# Editing a nanobody against a response regulator receiver domain

The target is a response regulator receiver domain-containing protein from the Chryseobacterium group.

Target sequence: MKTIFILEDEDSIRDLLNVLFSIEGYKILEVSTVSDFNRLHGTVDVDLYILDVLLPDGSGIDVCNNLKKNGCSETPILMMSAHAKTIEIDKMCDPNAFISKPFDIDDLLASVRNLIGPA

Starting nanobody, numbered sequentially rather than by an antibody scheme: EVQLVESGGGVVQPGGSLRLSCAASGFSLGEKSMSWVRQAPGKGPEWVSSILSRIDATLYADSVKGRFTISRDNSKNTLYLQMNSLRPEDTALYYCARDSGSPHSAQFGVSSQGTLVTVSS

Predicted structure:
């Protein structure tokens, strides 16, 4: 069973992602702040990180960089943002994929399957 | 040109029912995952329900599960939301959407007026 760890501060988006990936057969761990992410991220094996760029207490770009430095460099990272599409995120933290918000649900599911395969 | 036109809103008492419709043009509704999103006064958009194209599954937010039913009629190219056991907190402007996202995105096409549901005694 593959685990997706989601860092997203918008409750409605987090609700959608939880039920969407659960029905596809993935296990979900989700938090809404960088602080909660840092507290929990080492407690389970994670197959995919999905990170929003803008969080109430920090930046998903910094989280991405910390993951790449701290022994999680082989775990895929998908970044989400409404604002960062005009910024070259690849040069800031080298994520494995990027999705703009609002996102096409079918495209998101395809990206996740491409990164980690079916559940 | 993609257009989505919502209808069926109105004023109902708590415990009442409404059926919302979303007429789609410019694409085949059965080929895309579709969502209902609502926005209450002074709040951000809230995802309500989705119907997926790939596995033909229906998804619901916890706040509406068991009360709302999403469906579609591909012959009429129309998406529906059956809302039962309505509560005052269901009061919102309801939109259908082709994606997860903001009800006012240009990616939805040109129609985004939504349909207003008011639940009050």
């Amino acid at each position: 069973m593959k685990t997706i760890f989601i860092l997203e501060d918008e409750d409605s988006i987090r609700d959608l992602l939880n039920v969407l990936f659960s029905i596809e057969g993935y296990k979900i761990l989700e938090v809404s702040t960088v602080s909660d992410f840092n507290r929990l991220h080492g407690t389970v094996d994670v197959d995919l990180y999905i990170l929003d760029v803008l969080l109430p207490d920090g930046s998903g770009i910094d989280v991405c960089n910390n993951l790449k430095k701290n022994g999680c460099s082989e775990t895929p990272i998908l970044m989400m943002s409404a604002h960062a599409k005009t910024i070259e995120i690849d040069k800031m933290c080298d994520p494995n994929a990027f999705i703009s918000k609002p996102f096409d649900i079918d495209d998101l599911l395809a990206s996740v399957r491409n990164l980690i395969g079916p559940a | 040109e993609v257009q989505l036109v919502e209808s069926g809103g109105g004023v109902v008492q708590p415990g009442g029912s409404l059926r919302l419709s979303c007429a789609a043009s410019g694409f085949s509704l059965g080929e895309k995952s579709m969502s209902w999103v609502r926005q209450a006064p002074g709040k951000g958009p809230e995802w309500v329900s989705s119907i997926l194209s790939r596995i033909d599954a229906t998804l619901y937010a916890d706040s509406v599960k068991g009360r709302f039913t999403i469906s579609r009629d591909n012959s009429k190219n129309t998406l529906y939301l059956q809302m039962n056991s309505l509560r005052p907190e269901d009061t919102a402007l309801y939109y259908c959407a082709r994606d997860s996202g903001s009800p006012h995105s240009a990616q939805f096409g040109v129609s985004s007026q939504g349909t207003l549901v008011t639940v009050s005694s």

Every structure and binding effect here is computed, not measured.

1. The first step edits the starting nanobody, our initial incumbent, with Ser33Arg. Ser33 rests against the target's Ile105 and hydrogen-bonds to its Asp106 through both backbone and side chain. Is the variant worse at binding than the incumbent? Prediction: yes, far worse. No convincing bound arrangement emerges, probably because arginine is too long for such a close fit.

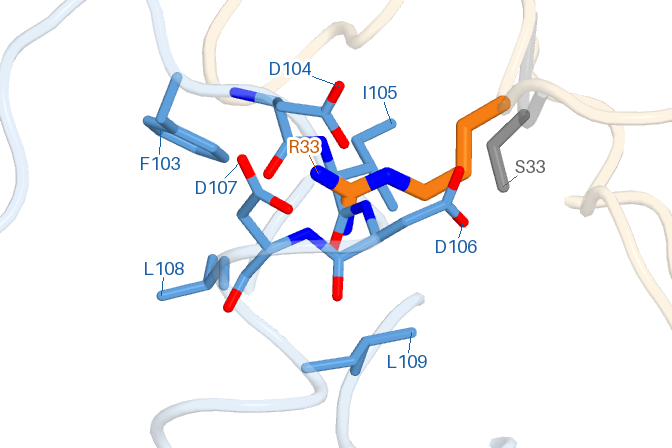
Ser33Arg laid onto the incumbent's pose near target Ile105 and Asp106, with the old side chain gray, the new one orange and target residues blue. Only one of the repeated predictions is pictured each time, with dashes for its possible hydrogen bonds; the discussion ignores those that don't recur across predictions.

2. Leu59Val shortens a binder side chain that lies against Val19, Leu20 and Ile23 on a target helix. Does binding survive the edit intact? Prediction: yes, about the same. Valine keeps Val19 and Ile23 but no longer reaches Leu20, which suggests that partial cover of this hydrophobic patch is enough. With no clear gain, the incumbent keeps leucine.

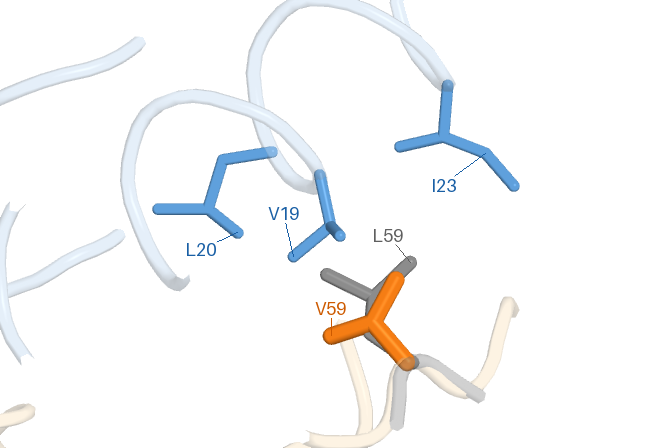
Leu59Val beside target Val19, Leu20 and Ile23.

3. Ser33Gly removes the side chain that meets target Ile105 and Asp106. Claim: this variant and the incumbent bind about equally. True or false? Prediction: false; the variant binds far worse. It has no reliable pose. Glycine cannot crowd anything, so the likely costs are the missing hydroxyl and a floppier backbone.

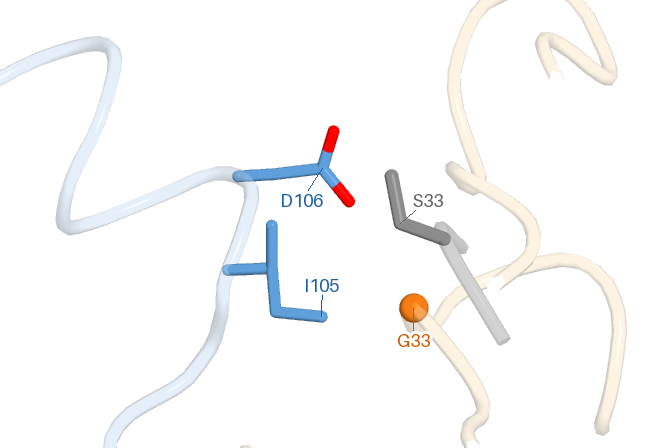
Ser33Gly with target Ile105 and Asp106.

4. Lys32Tyr replaces a lysine that forms salt bridges with target Asp104 and Asp106. Before it goes on the order sheet, does it hurt binding? Prediction: yes, binding suffers badly. The nanobody can no longer be placed with confidence. A neutral ring is presumably a poor substitute for a positive charge beside two carboxylates.

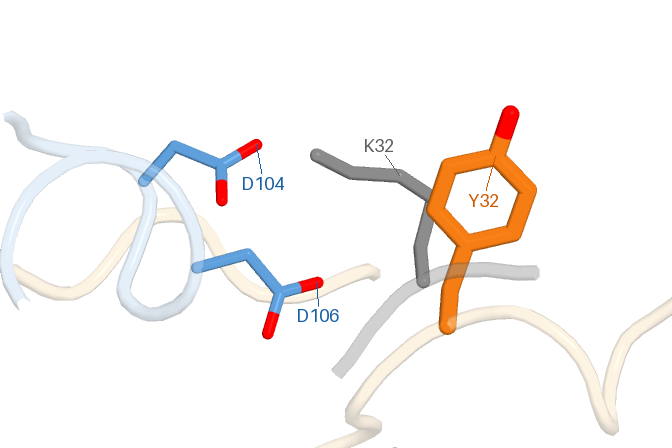
Lys32Tyr with target Asp104 and Asp106.

5. Ser35Phe puts a large ring where serine only grazes target Ile105. Is this variant a worse binder than the incumbent? Prediction: yes, much worse. No dependable complex results. A light contact need not mean spare room, and the ring probably does not fit between the two proteins.

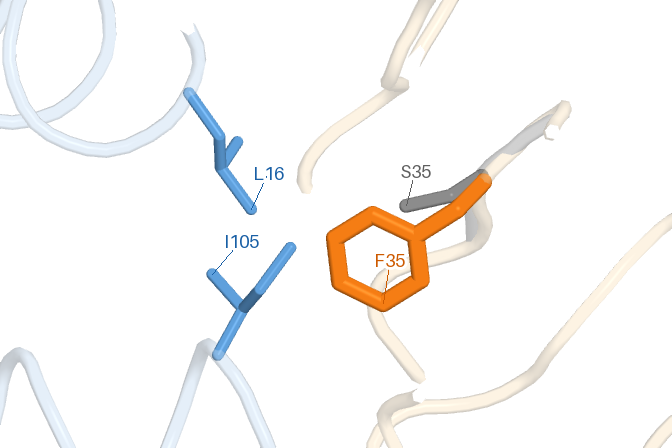
Ser35Phe laid onto the incumbent's pose, near target Leu16 and Ile105.

6. This step pairs Ser50Leu with Arg54Glu. Ser50 brushes target Leu16 and Ile105, while Arg54 forms a salt bridge with target Glu24 but sits near the like-charged Arg113. Does binding survive both edits intact? Prediction: no, it weakens. Leu50 meets Ile105 and Glu54 pairs with Arg113, but the Glu24 bridge goes and binder Leu59 loses target Leu20. The new contacts may come at the price of a shifted fit, though either edit could be responsible.

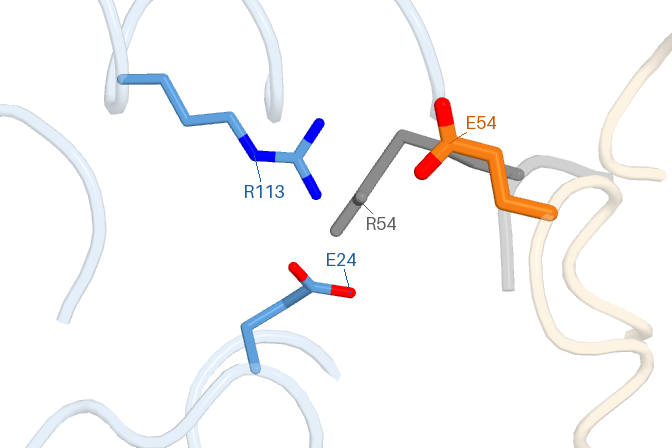
Arg54Glu with target Glu24 and Arg113.

7. Asp99Ile and Gln107Leu change two binder residues near target Pro102, which the aspartate leans on and the glutamine just reaches. True or false: variant and incumbent bind about equally? Prediction: false; the variant binds worse. Ile99 touches target Pro102 and Phe103, while Leu107 makes no lasting contact. Binder Ser100 loses its packing against Phe103 and a hydrogen bond to that residue's backbone, which may outweigh the added hydrophobic contact.

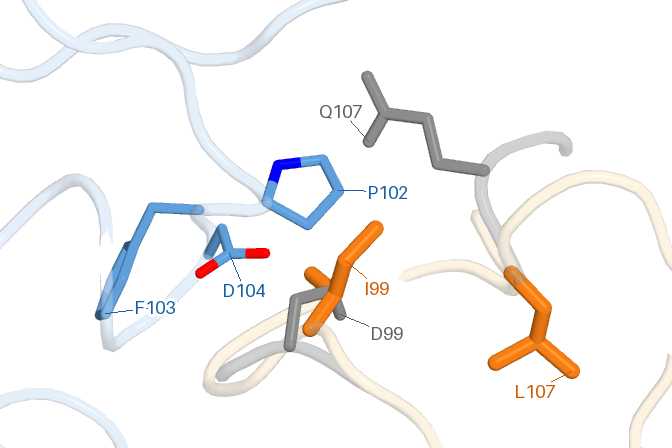
Asp99Ile and Gln107Leu near target Pro102, Phe103 and Asp104.

8. Ser33Met comes with Ala57Asp. Ser33 engages target Ile105 and Asp106, and Ala57 skims target Ile23. Before we order this pair, does it hurt binding? Prediction: yes, severely. There is no trustworthy pose to inspect. Methionine adds bulk and gives up the hydroxyl, while aspartate brings charge toward a hydrophobic residue, so both are plausible culprits.

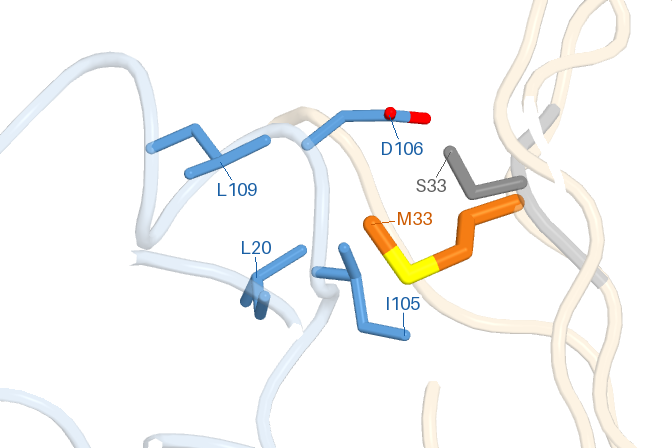
Ser33Met laid onto the incumbent's pose, among target Leu20, Ile105, Asp106 and Leu109.

9. Ser33Asn puts an amide in place of the hydroxyl beside target Ile105 and Asp106. Does the variant bind worse than the incumbent? Prediction: yes, far worse. Again no clear binding mode appears. With arginine, glycine and asparagine each failing alone, the position seems to need both serine's small size and its hydrogen bond.

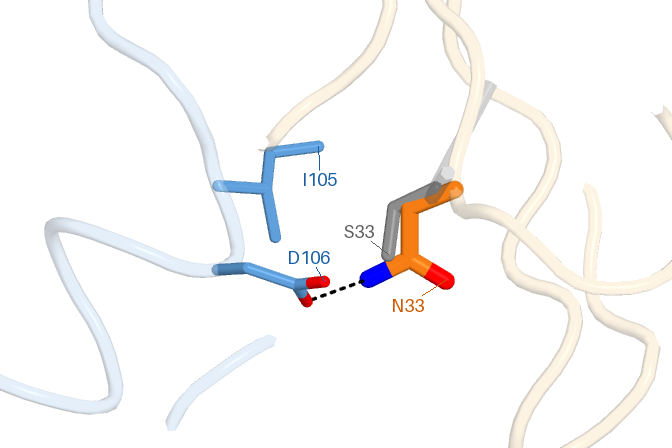
Ser33Asn beside target Ile105 and Asp106.

10. Lys32His changes the lysine that bridges target Asp104 and Asp106. Does binding come through intact? Prediction: no, it weakens sharply. The bound position becomes uncertain. Histidine is shorter than lysine and mostly uncharged at neutral pH, so, like tyrosine, it probably cannot satisfy the acidic pair.

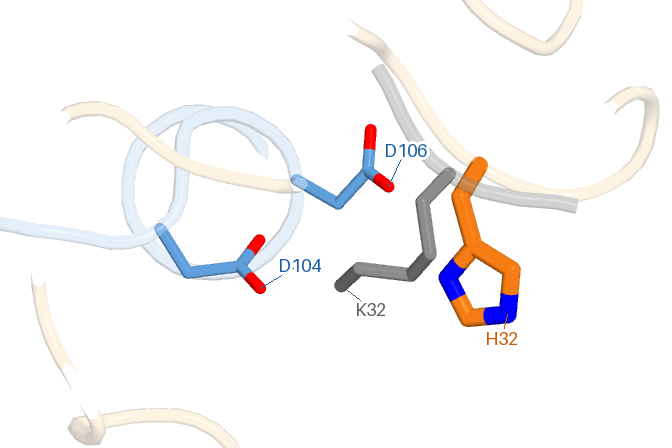
Lys32His beside target Asp104 and Asp106.

11. This step combines Arg54Thr and Ser100Tyr. Arg54 pairs with target Glu24 near Arg113, and Ser100 touches target Phe103 and hydrogen-bonds to its backbone. Claim: variant and incumbent bind about equally. True or false? Prediction: true, about equally. Tyr100 keeps the backbone-to-backbone bond, spreads over target Ser12, Ile13, Leu16 and Phe103, and hydrogen-bonds to Ser12. Thr54 has no stable partner. Elsewhere, binder Pro103 meets target Glu10, and binder Asp99 nears the like-charged target Asp104. Gains and losses may cancel, and the starting design remains the incumbent.

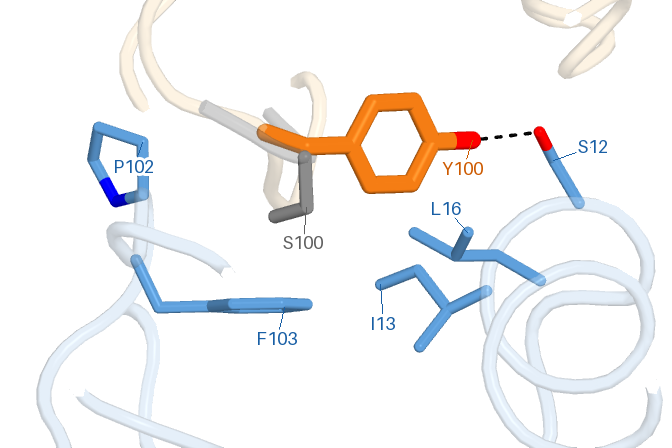
Ser100Tyr among target Ser12, Ile13, Leu16 and Phe103.

12. Ser50Arg replaces a serine in glancing contact with target Leu16 and Ile105. Before it joins the order sheet, does it hurt binding? Prediction: yes, a great deal. No credible docked structure results, probably because a long, charged side chain is hard to bury against two hydrophobic residues.

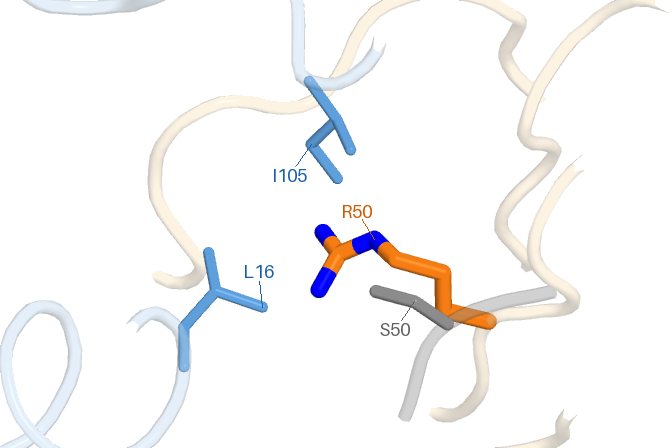
Ser50Arg with target Leu16 and Ile105.

13. Ser100Phe changes only the serine that touches target Phe103 and bonds to its backbone. Is the variant worse at binding than the incumbent? Prediction: no, it's better. The ring settles against target Ser12, Ile13, Leu16 and Phe103, and the backbone-to-backbone hydrogen bond remains. Covering this largely hydrophobic patch apparently more than repays the loss of serine's side-chain bond. This variant becomes the incumbent.

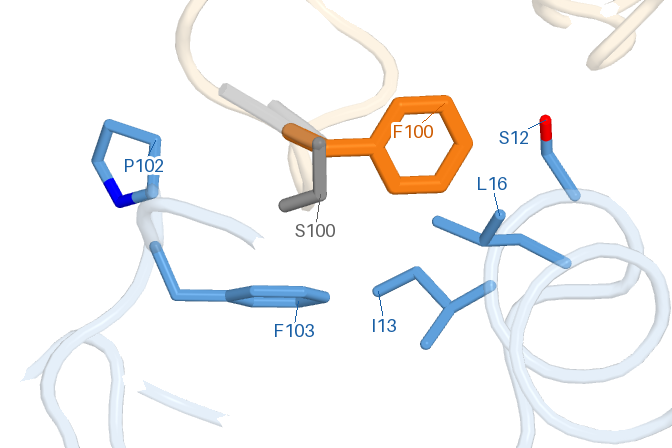
Ser100Phe among target Ser12, Ile13, Leu16 and Phe103.

14. Asp99Tyr arrives with Pro103Asn. Binder Asp99 lies against target Pro102, close to the negative charge of Asp104, and binder Pro103 grazes target Glu10. Does binding survive the pair intact? Prediction: yes, and it improves. Tyr99 lies along target Pro102, Phe103 and Asp104, while Asn103 holds no steady contact. Relief of charge repulsion and broader packing at position 99 offer a plausible explanation, but neither edit is tested alone. Both enter the incumbent.

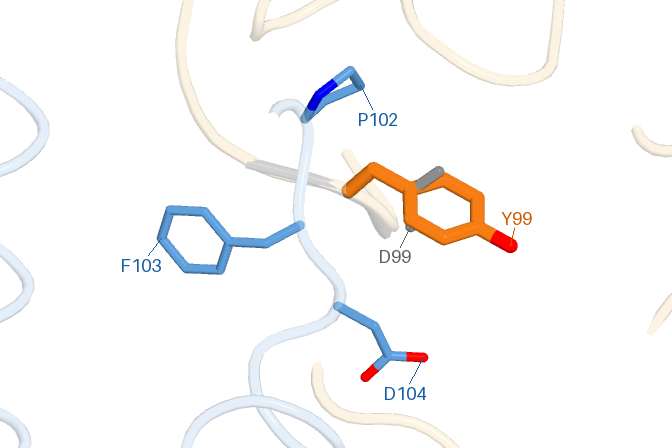
Asp99Tyr along target Pro102, Phe103 and Asp104.

15. Gly101Phe adds a ring where the binder lightly touches target Glu10, Ile13 and Pro102. True or false: this variant binds about as well as the incumbent? Prediction: false; it binds worse. Phe101 only brushes Pro102, and binder Phe108 loses its contact with that proline. Glycine may allow a loop shape that a bulky residue disturbs, and it stays.

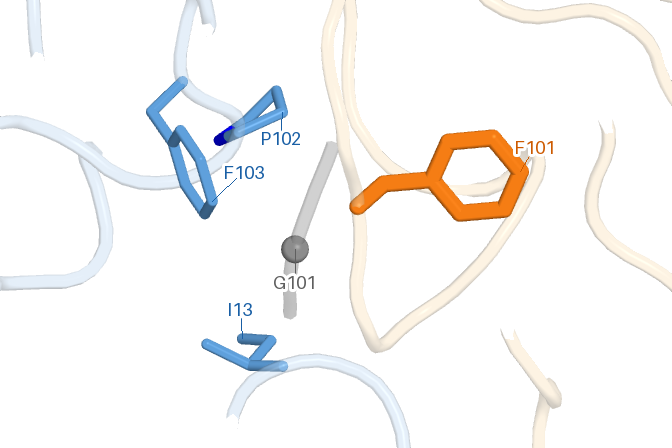
Gly101Phe near target Ile13, Pro102 and Phe103.

16. Phe108Val shrinks a binder side chain that rests on target Pro102. Before we order it, does it hurt binding? Prediction: no, it's essentially neutral. Val108 makes no persistent target contact, so the ring's contact looks dispensable, and its loss alone is unlikely to explain the previous step. The incumbent is unchanged.

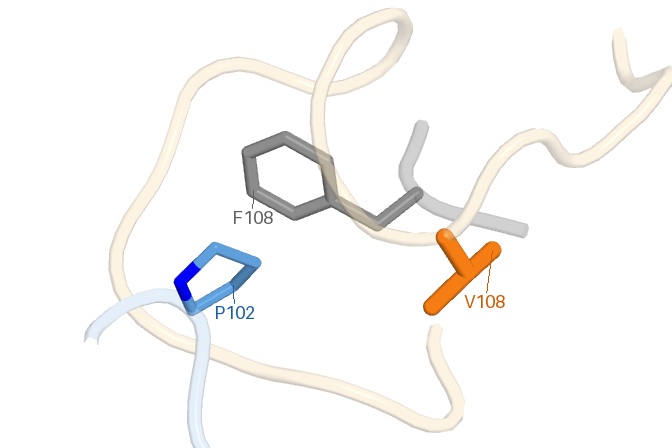
Phe108Val beside target Pro102.

17. Leu52Ile moves the branch point of a side chain that sits against target Leu20. Is the variant a worse binder than the incumbent? Prediction: no, it's better. Ile52 touches both Leu20 and target Ile105. Binder Ile55 gains contact with target Glu24, and binder Phe100 with Ile105, although hydrogen bonds from binder Trp47 to target Ser12 and from binder Ser53 to target Asp106 disappear. Snugger packing seems to outweigh those bonds, and the edit is carried forward.

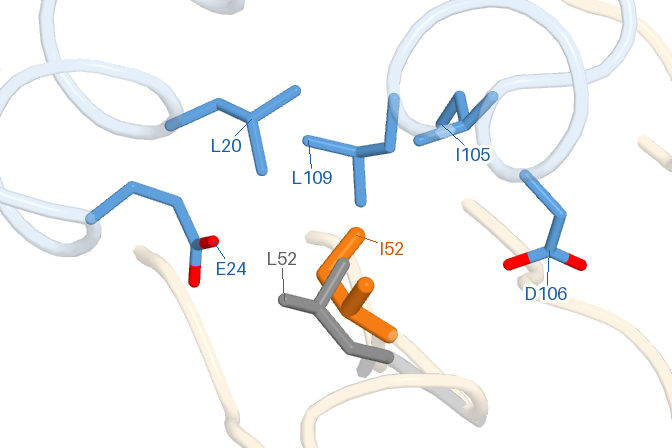
Leu52Ile among target Leu20, Glu24, Ile105, Asp106 and Leu109.

18. This step combines Ser50Ile and Tyr99Phe. Ser50 just reaches target Leu16 and Ile105, and Tyr99 covers target Pro102, Phe103 and Asp104. Does binding survive intact? Prediction: no, it weakens greatly. Ile50 presses against Leu16 and Ile105, and Phe99 loses Pro102. Binder Ile52, Ile55 and Trp47 lose their packing against target Ile105, Glu24 and Ser12 respectively. Trp47 gains a hydrogen bond to target Asp15, and binder Arg54 pairs with Glu24 near target Arg113. Bulk at position 50 may shift the interface, but the missing tyrosine hydroxyl could also matter. Neither edit is kept.

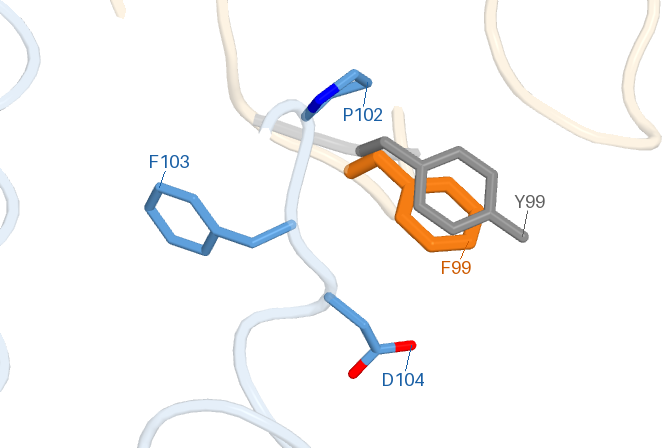
Tyr99Phe along target Pro102, Phe103 and Asp104.

19. Ser53Gly comes with Phe100Trp. Ser53 skims target Asp106, while Phe100 contacts target Ser12, Ile13, Leu16, Phe103 and Ile105. Claim: variant and incumbent bind about equally. True or false? Prediction: false; the variant binds far worse. Gly53 has no stable contact, and Trp100 keeps the backbone bond to Phe103 but loses Ile13 and Ile105. Binder Trp47, Ile52 and Ile55 lose the same packing as in the previous step. Tryptophan may be too large, or glycine may loosen its loop; this step cannot separate the two.

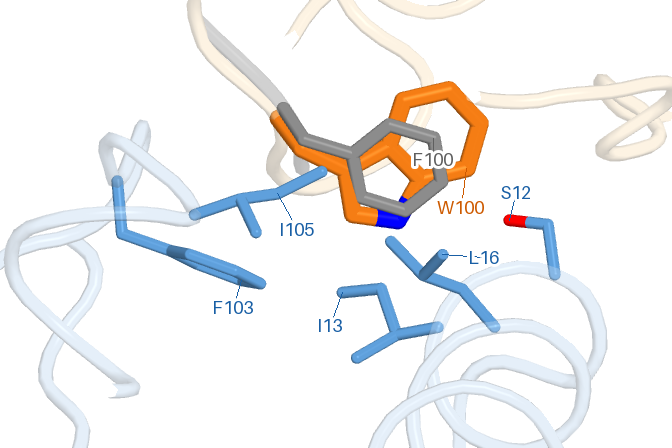
Phe100Trp among target Ser12, Ile13, Leu16, Phe103 and Ile105.

The best design overall is the incumbent from step 17. It carries Leu52Ile, Asp99Tyr, Ser100Phe and Pro103Asn, has a confidently modelled interface, and is predicted to bind far better than the start.

Its sequence: EVQLVESGGGVVQPGGSLRLSCAASGFSLGEKSMSWVRQAPGKGPEWVSSIISRIDATLYADSVKGRFTISRDNSKNTLYLQMNSLRPEDTALYYCARYFGSNHSAQFGVSSQGTLVTVSS

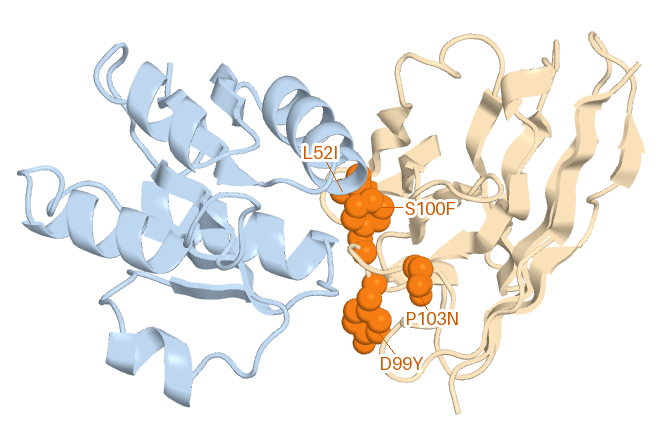
The whole final complex, with the target pale blue, the binder pale orange and the side chains that differ from the start as orange spheres.

What does this target want from a binder? The predictions favor well-fitted hydrophobic cover of the target's helix from Ser12 to Glu24 and its neighboring stretch from Pro102 to Ile105. Phenylalanine at binder position 100 spans both while hydrogen-bonding to the backbone of target Phe103, and isoleucine at 52 links target Leu20 and Ile105. Tyrosine at 99, introduced together with Asn103, is favored over aspartate beside target Asp104. Binder Trp47, never edited, covers more of the helix alongside Leu59, where valine also serves.

The predictions also favor specific polar partners for the target's Asp104 and Asp106. Binder position 33 wants serine, small and able to hydrogen-bond. Lysine at 32 is strongly preferred to tyrosine or histidine in the starting design, although in the final model the salt bridge to Asp104 comes from binder Arg98.

The main thing to avoid is added bulk where a small binder residue already grazes the target. Phenylalanine at 35 or 101 lowers predicted binding, as does every variant that enlarges Ser50, though only arginine is tested there alone. Tryptophan at 100 is also disfavored, at least alongside glycine at 53. A new contact is best judged together with what happens to the contacts around it.